The target was the small subunit of an archaeal phosphomevalonate dehydratase: MPLILKGRGLVKSKTEGEALVSNQPISFVGGVDPDTGVVIEKGHELEGRSIKGKVLVFPFGKGTTYNPFAIFAMKKRETAPAAIINVKTEEIVLTGAILAEIPFVDRLDKDPLKLIESDDYVKVDGIPAR

The starting design was a 66-residue minibinder: SVKEIRMKAIIKSIEELFAQYEKDIKDMINNKGAKPSDPEYQKKEKEFNKQMKILITQLVKVAIED

Predicted structure:
Amino acid sequence: MPLILKGRGLVKSKTEGEALVSNQPISFVGGVDPDTGVVIEKGHELEGRSIKGKVLVFPFGKGTTYNPFAIFAMKKRETAPAAIINVKTEEIVLTGAILAEIPFVDRLDKDPLKLIESDDYVKVDGIPAR
Amino acid sequence: SVKEIRMKAIIKSIEELFAQYEKDIKDMINNKGAKPSDPEYQKKEKEFNKQMKILITQLVKVAIED
Repeated sequence: MPLILKGRGLVKSKTEGEALVSNQPISFVGGVDPDTGVVIEKGHELEGRSIKGKVLVFPFGKGTTYNPFAIFAMKKRETAPAAIINVKTEEIVLTGAILAEIPFVDRLDKDPLKLIESDDYVKVDGIPAR
Repeated sequence: SVKEIRMKAIIKSIEELFAQYEKDIKDMINNKGAKPSDPEYQKKEKEFNKQMKILITQLVKVAIED
């Protein structure tokens, strides 16, 4: 029986892929190698994993640099995630997803960090359900 | 739609701000050998962050309107 989480789709499109889940916030500026999509932040729970093509699930972005183009640069280099699911909307990550036209979902009716596990196959639909 | 038009205008402003910032930083590096620790570099970055935050906040407000 498929699990369905309903939320707010802020960048409308449909995509699907394997989930990659982190309970730790992610910095796209300095924390992920834009040429490979690999998480390079030392000590991060996803260190060494590539976000390329994944349905990336994490609580919120981190960092102090107001540079929304990190995700866009990854999109141009074909290393960006297929979709982003956040627990708490963060302006810089959302802006980056908008610029890169990457599906972005938040305000889920259930906690995605508790219900989605890495390597689960997830479909993301830009209509108000996952 | 009116929402799409408003977002595109703000996105264009964001793109222009970033392009100008990158040009200014490259000029500092190439012409003066500037490094991220230099005060002039840091001042430019601070100005960029301040202006970019304003535009990002505007874009997000439009994007989340019903």

Let's begin with the site. On the target, a loop carrying Tyr66 and Asn67 led into a helix bearing Pro68, Phe69 and Phe72. Another helix offered Glu91, Leu94, Thr95, Ile98 and Leu99, with Arg8 and Leu10 on a nearby strand. The binder's first helix lay against Phe69, Ile98 and Leu99, and its second ran from Tyr66 past Glu91 to Leu10.

All the structures and effects on binding here were computed, and none was measured. Every mutation was in the binder, and each variant was compared with its parent, the best design up to that point.

## Variant 1: positions 48 and 53

With phenylalanine 48 to isoleucine and lysine 53 to tyrosine, the binder likely ranked below its parent. Both positions were on the second helix, where Lys53 had rested against the target's Tyr66 and Phe48 had grazed it. The variant could not be placed reliably, so neither mutation could be singled out.

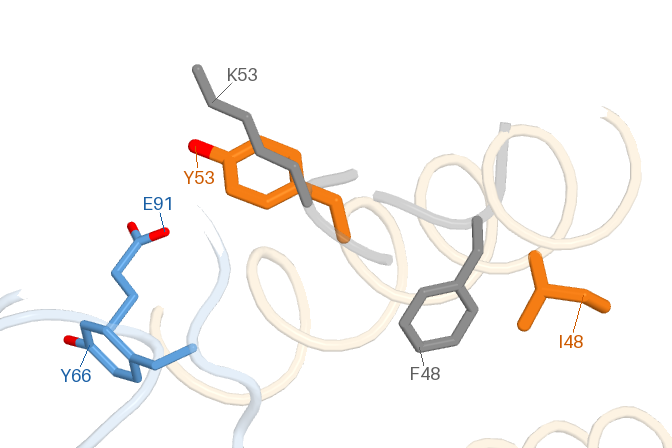
Lysine 53 to tyrosine and phenylalanine 48 to isoleucine near Tyr66 and Glu91, with old side chains gray, new ones orange and target residues blue. Here and below, any dashes link polar atoms that lie close in one sampled model; only those that persist from model to model count as bonds in the text.

## Variant 2: positions 15 and 66

Under glutamate 15 to phenylalanine and aspartate 66 to asparagine, predicted affinity went up. On the first helix, Glu15 had touched the target's Phe69, and the new ring reached Phe72 as well. An aromatic group plausibly suited those rings better than a charge did. The binder's residue 66, in a loop, had no steady contact in either form, though its contribution could not be excluded. Elsewhere, contacts with the target's Asn67 and Thr95 were lost. This variant became the parent.

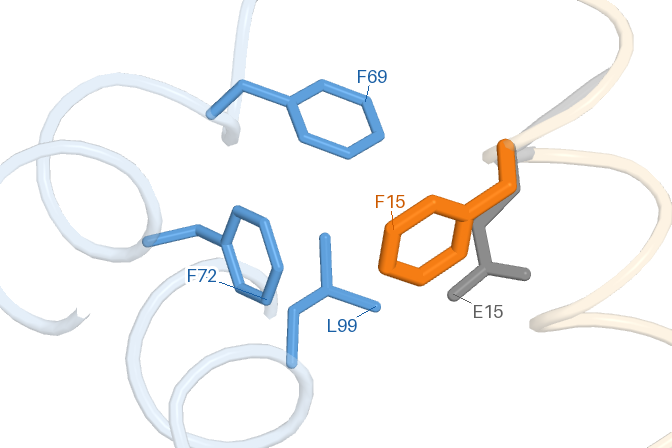
Glutamate 15 to phenylalanine beside the target's Phe69, Phe72 and Leu99.

## Variant 3: positions 52 and 60

Modeling suggested that methionine 52 to tyrosine with valine 60 to lysine greatly loosened binding. Met52 had fitted against the target's Tyr66 and Pro68, and Val60 against Glu91 and Leu94. No dependable complex emerged. A rigid ring may have crowded the first spot, or a long, charged chain the second.

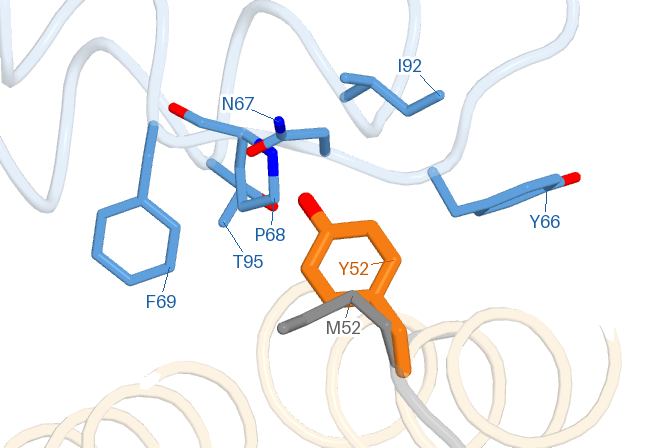
Methionine 52 to tyrosine, overlaid on the earlier design's pose, near the target's Tyr66, Pro68 and Phe69.

## Variant 4: positions 15 and 18

With phenylalanine 15 to glutamate and phenylalanine 18 to valine, the binder's predicted hold loosened sharply. Both rings had met the target's Phe69, and Phe15 also met Phe72. Removing them together probably left that aromatic patch poorly covered, and the binder's position became uncertain.

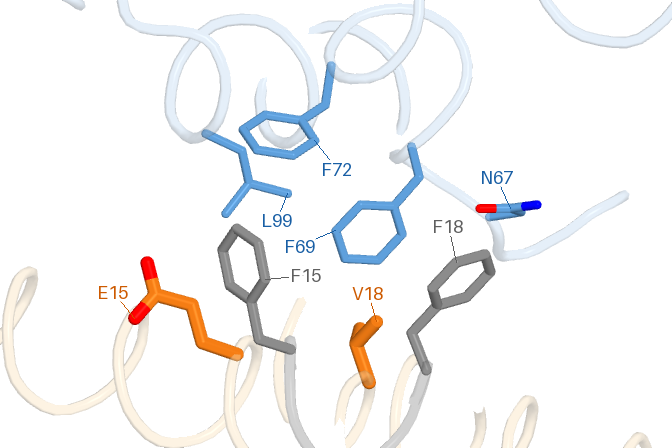
Phenylalanine 15 to glutamate and phenylalanine 18 to valine near the target's Phe69 and Phe72.

## Variant 5: positions 53 and 63

Incorporating lysine 53 to leucine and alanine 63 to serine reduced computed affinity. Leucine still met the target's Tyr66, as lysine had. Ala63 had brushed the target's Leu10 and Ile98, while serine brushed only Ile98. A hydroxyl may have suited those greasy neighbors poorly, but such small contact changes explained little.

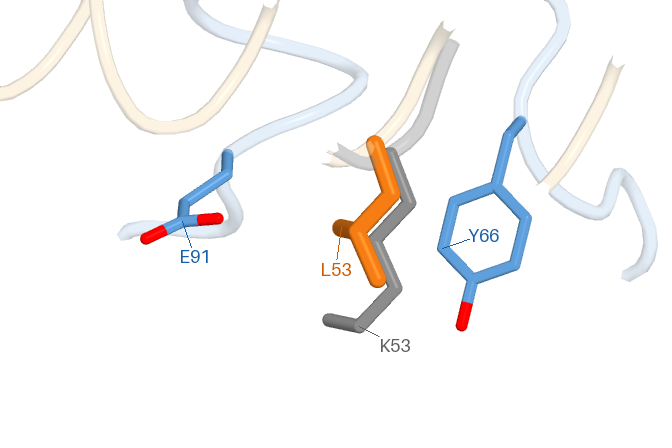
Lysine 53 to leucine beside the target's Tyr66 and Glu91.

## Variant 6: positions 14, 49 and 64

The variant with isoleucine 14 to methionine, asparagine 49 to isoleucine and isoleucine 64 to tryptophan was a weaker predicted binder. Met14 kept the target's Phe69 and added Thr95, while Trp64 kept Arg8 and Leu10 and added Thr89 and Leu94. But Ile49, though still touching the target's Tyr66, could not make asparagine's hydrogen bond to its backbone, and the binder's Met52 lost that tyrosine too. Those losses may have outweighed the extra packing.

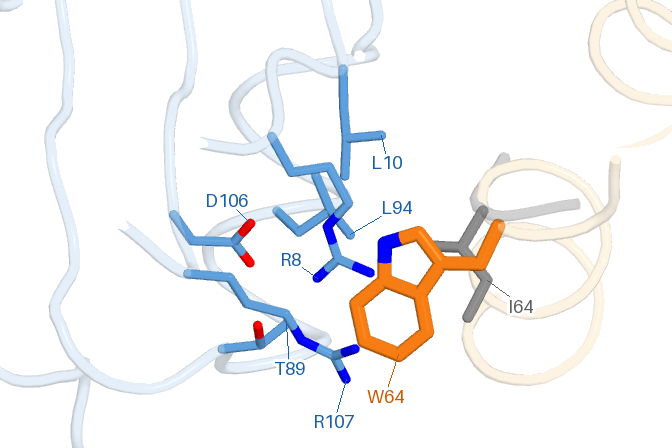
Isoleucine 64 to tryptophan among the target's Arg8, Leu10, Thr89 and Leu94.

## Variant 7: positions 11, 63 and 64

With isoleucine 11 to lysine, alanine 63 to phenylalanine and isoleucine 64 to phenylalanine, the binder likely ranked above its parent. At the end of the second helix, Phe63 settled onto the target's Leu10 and Ile98, which alanine had only skimmed. Phe64 kept Arg8 and Leu10 and added Leu94. Lys11 preserved the contact with the target's Leu99, which the binder's Phe15 now reached too. Fuller coverage of nonpolar surface was a plausible explanation, although no mutation was tested alone. All three were carried forward.

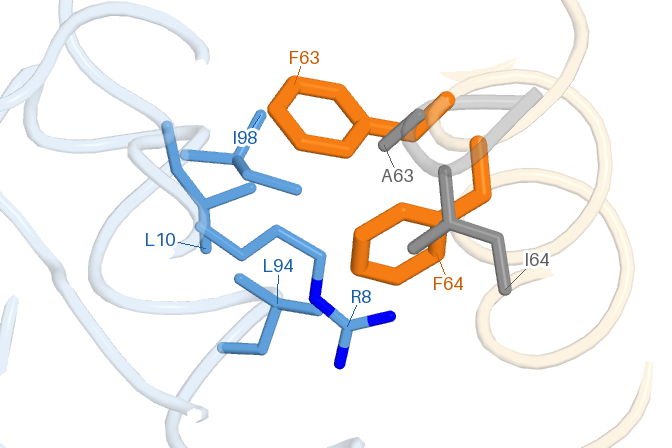
Isoleucine 64 to phenylalanine and alanine 63 to phenylalanine near the target's Arg8, Leu10, Leu94 and Ile98.

## Variant 8: positions 18 and 64

Under phenylalanine 18 to proline and phenylalanine 64 to leucine, expected affinity went down. Pro18 still touched the target's Phe69, but proline tends to disturb a helix. The smaller Leu64 lost the target's Leu94 and scarcely reached Arg8 and Leu10. Despite new contacts elsewhere, the binder also lost Asn49's hydrogen bond and Met52's contact with the target's Tyr66.

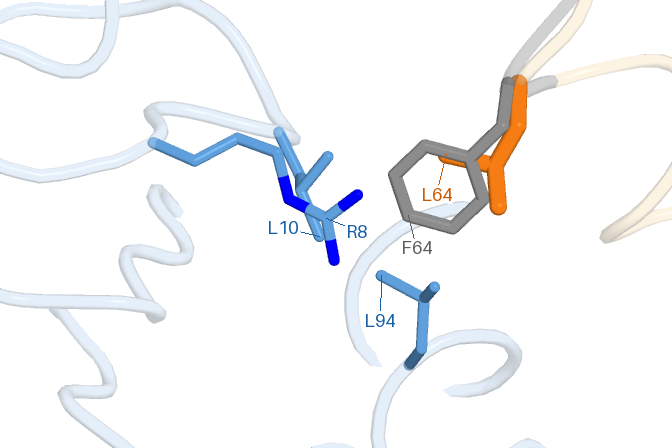
Phenylalanine 64 to leucine beside the target's Arg8, Leu10 and Leu94.

## Variant 9: positions 56 and 57

The calculations suggested that isoleucine 56 to lysine with threonine 57 to tyrosine loosened binding severely. Ile56 had sat centrally among the target's Pro68, Glu91 and Thr95, while Thr57 hydrogen-bonded to Glu91. No reliable arrangement was found. Lysine might have seemed a partner for that glutamate, but the spot probably needed compact, nonpolar packing.

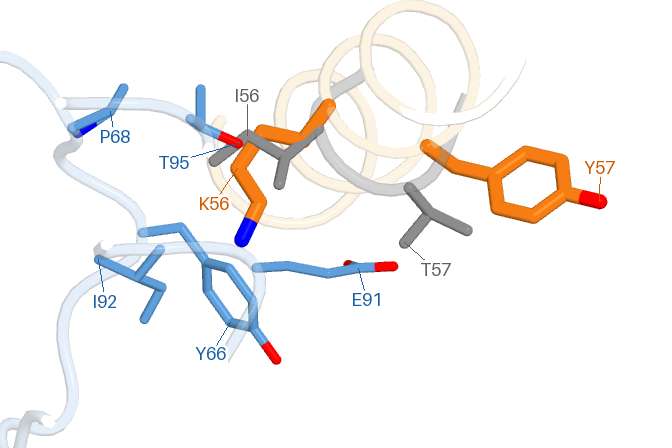
Isoleucine 56 to lysine and threonine 57 to tyrosine near the target's Pro68, Glu91 and Thr95.

## Variant 10: positions 18 and 53

With phenylalanine 18 to isoleucine and lysine 53 to phenylalanine, the modeled hold loosened greatly. The new residues kept their respective target partners, Phe69 and Tyr66. Elsewhere, the binder's Ile14 lost Phe69 and Thr57 lost its hydrogen bond to Glu91, while Phe48 gained Asn67. These shifts did not clearly account for so large a drop.

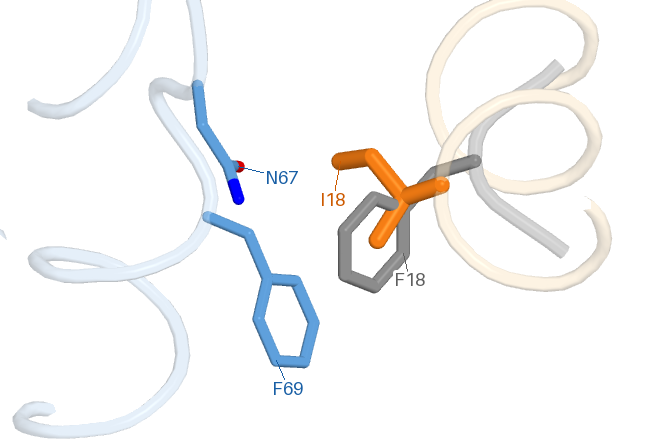
Phenylalanine 18 to isoleucine beside the target's Asn67 and Phe69.

## Variant 11: positions 48 and 59

Introducing phenylalanine 48 to leucine and leucine 59 to tyrosine reduced predicted affinity. Leu48 gave up faint contacts with the target's Tyr66 and Asn67. Tyr59 kept the target's Ile98 and added Thr95 and Leu99, and the binder's Phe18 regained Asn67. Touching more residues did not make a better design, and the contacts left the reason unclear.

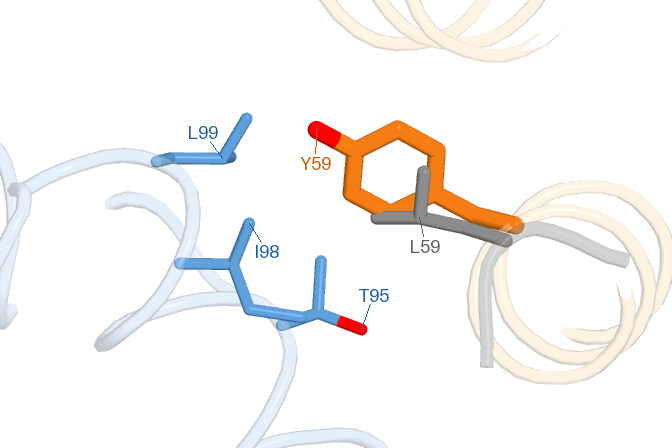
Leucine 59 to tyrosine near the target's Thr95, Ile98 and Leu99.

## Variant 12: positions 15, 49 and 64

The variant with phenylalanine 15 to glutamate, asparagine 49 to leucine and phenylalanine 64 to glutamate was a far weaker predicted binder. It swapped rings for charges opposite the target's Phe69, Phe72 and Leu99, and opposite Arg8, Leu10 and Leu94. It also removed the amide that bonded to the target's Tyr66 backbone. Any of these could explain why no convincing complex appeared.

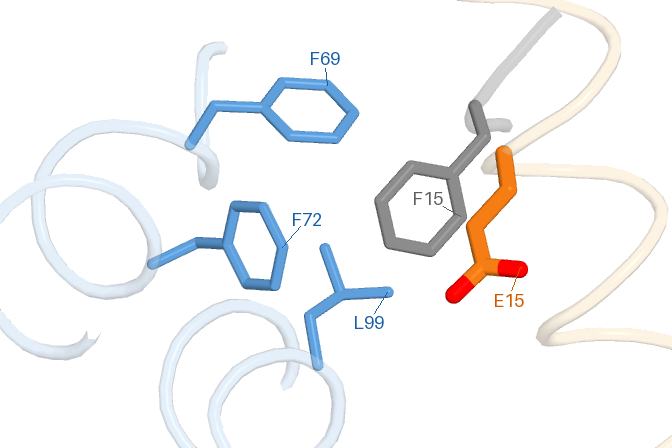
Phenylalanine 15 to glutamate near the target's Phe69, Phe72 and Leu99.

## Variant 13: positions 52 and 59

With methionine 52 to tryptophan and leucine 59 to tyrosine, the binder likely ranked far below its parent. Its placement was unresolved. Tyr59, replacing a leucine against the target's Ile98, had allowed a modeled complex before, so suspicion fell on Trp52. The space by the target's Tyr66 and Pro68 probably suited flexible methionine better than a bulky ring.

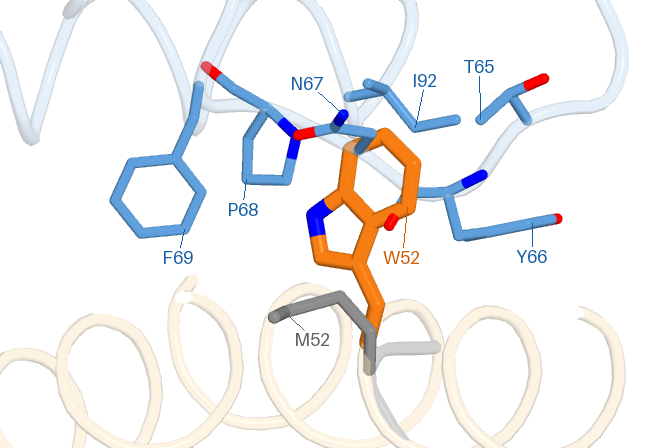
Methionine 52 to tryptophan, overlaid on the earlier design's pose, near the target's Tyr66, Pro68 and Phe69.

## Variant 14: positions 53 and 60

Under lysine 53 to leucine and valine 60 to lysine, computed affinity fell steeply. No trustworthy structure resulted. Leu53 had previously maintained contact with the target's Tyr66, making Lys60 the likelier problem. Valine's snug place against the target's Glu91 and Leu94 apparently did not welcome a long chain, even one opposite in charge to the glutamate.

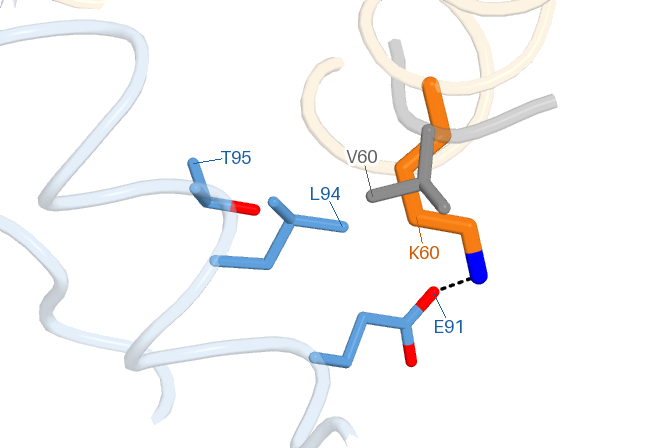
Valine 60 to lysine near the target's Glu91, Leu94 and Thr95.

## Variant 15: positions 7 and 53

The modeled complex suggested that methionine 7 to tryptophan with lysine 53 to arginine loosened binding greatly. Trp7 pressed on the target's Ile98, which methionine had only grazed in the parent. Arg53 kept both the positive charge and the contact with the target's Tyr66. Nothing in these contacts explained the decline.

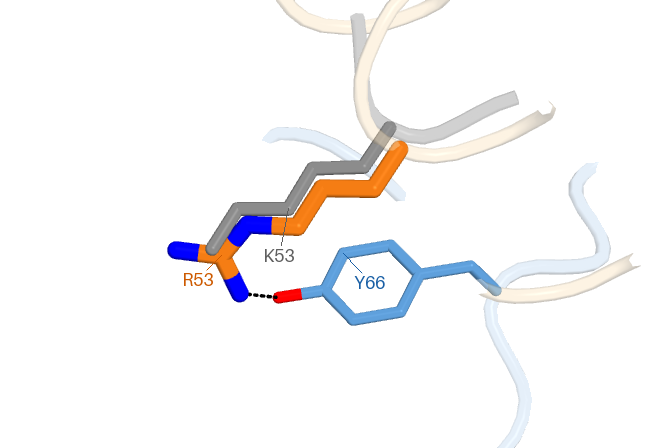
Lysine 53 to arginine beside the target's Tyr66.

## Variant 16: positions 52 and 56

With methionine 52 to leucine and isoleucine 56 to glutamine, the expected hold loosened drastically. Leu52 traded the target's Tyr66 and Pro68 for Thr65 and Phe69. Polar Gln56 kept Thr95 but lost Pro68 and Glu91. The binder's Asn49 moved its hydrogen bond to Thr65, and Phe18 and Tyr21 met the target's Tyr66 in place of Lys53. The binder seemed to have slipped once its central packing was disturbed.

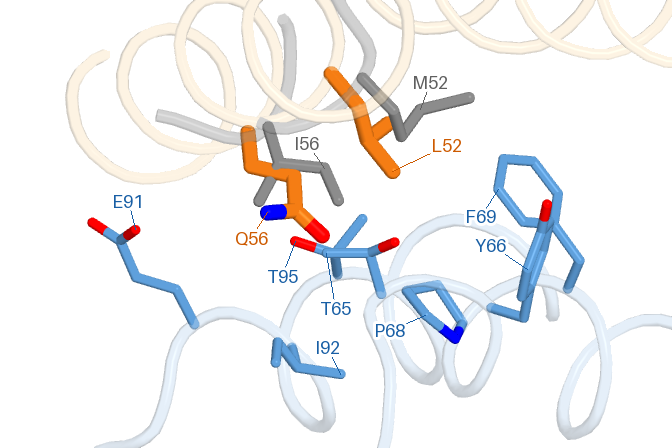
Isoleucine 56 to glutamine and methionine 52 to leucine near the target's Thr65, Tyr66, Pro68 and Thr95.

## Variant 17: positions 53 and 60

Incorporating lysine 53 to alanine and valine 60 to glutamate sharply reduced predicted affinity. Alanine removed most of the chain that had lain against the target's Tyr66. Glutamate put a negative charge where valine had met the target's Glu91 and Leu94, inviting repulsion. These remained inferences, because the variant had no well-defined placement.

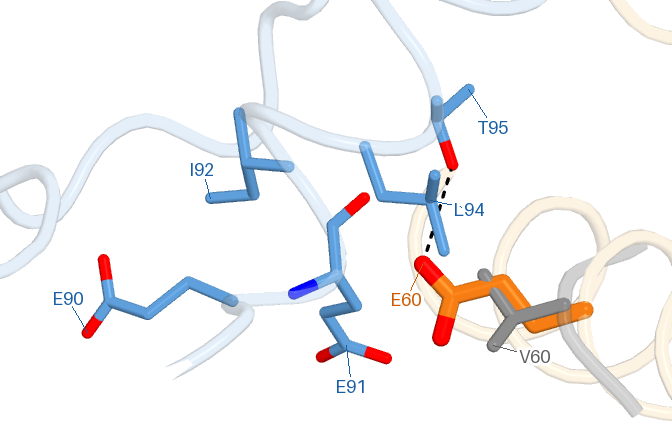
Valine 60 to glutamate near the target's Glu90, Glu91 and Leu94.

## Variant 18: positions 14 and 18

The variant with isoleucine 14 to glutamine and phenylalanine 18 to histidine was a stronger predicted binder. Both new residues stayed against the target's Phe69, and histidine preserved a flat ring. The binder's Met52 gained Phe69 and Phe48 gained Asn67, while Thr57 lost its hydrogen bond to Glu91. This edge of the site may have accommodated polar groups, though the contacts did not settle why the pair helped. It became the parent.

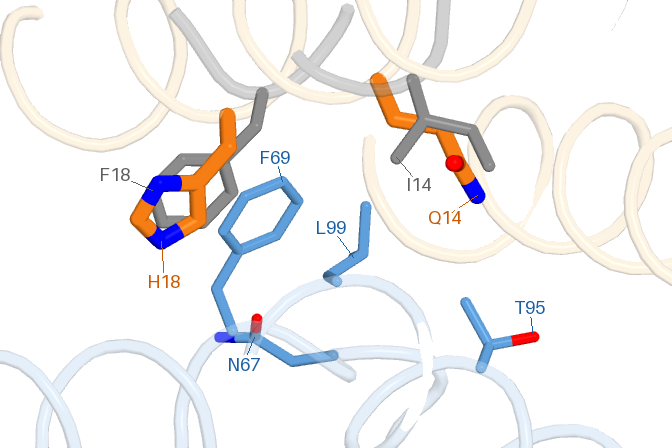
Isoleucine 14 to glutamine and phenylalanine 18 to histidine near the target's Asn67 and Phe69.

## Variant 19: positions 18 and 56

With histidine 18 to leucine and isoleucine 56 to tyrosine, the binder likely ranked far below its parent. Leucine removed the ring beside the target's Phe69. Tyrosine was probably too large for isoleucine's place among the target's Tyr66, Pro68, Glu91 and Thr95. No credible complex remained to tell these effects apart.

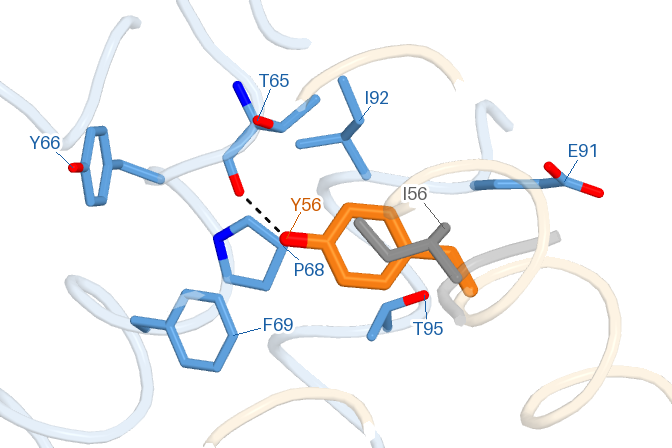
Isoleucine 56 to tyrosine among the target's Tyr66, Pro68, Glu91 and Thr95.

## The resulting design

The best design overall was variant 18: SVKEIRMKAIKKSQFELHAQYEKDIKDMINNKGAKPSDPEYQKKEKEFNKQMKILITQLVKVFFEN

It carried Lys11, Gln14, Phe15, His18, Phe63, Phe64 and Asn66. It ranked far above the start as a predicted binder, and its interface was modeled with confidence.

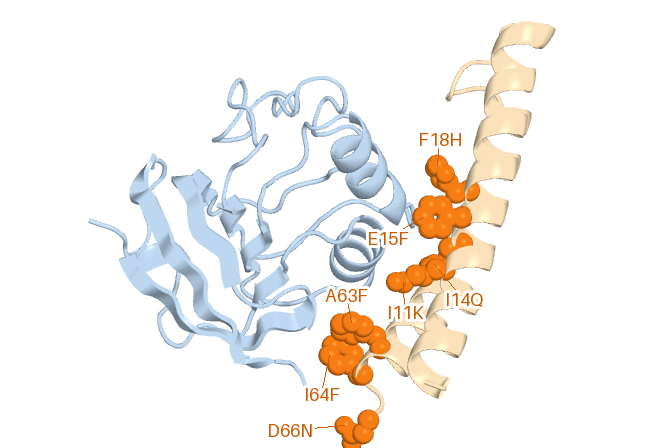
The final complex, with the target pale blue, the binder pale orange and side chains that differ from the start as orange spheres.

So what did this target want? Because mutations always came in groups, the preferences at single positions were inferences. At the binder's center, the predictions favored Asn49 bonding to the target's Tyr66 backbone, with Lys53 along that tyrosine. They favored flexible Met52 and compact Ile56 over the target's Pro68, small Val60 by Glu91, and Leu59 against Thr95 and Ile98.

On the flanks, they favored rings: Phe15 against the target's Phe69, Phe72 and Leu99, histidine or phenylalanine at 18 beside Phe69, and Phe63 and Phe64 over Leu10, Leu94 and Ile98. Long polar chains fitted at binder positions 11 and 14, and Thr57's hydrogen bond appeared dispensable.

The predictions argued against bulky rings at binder positions 52 and 56, charges at 56 and 60, aliphatic residues at 18, and giving up Asn49 or Lys53.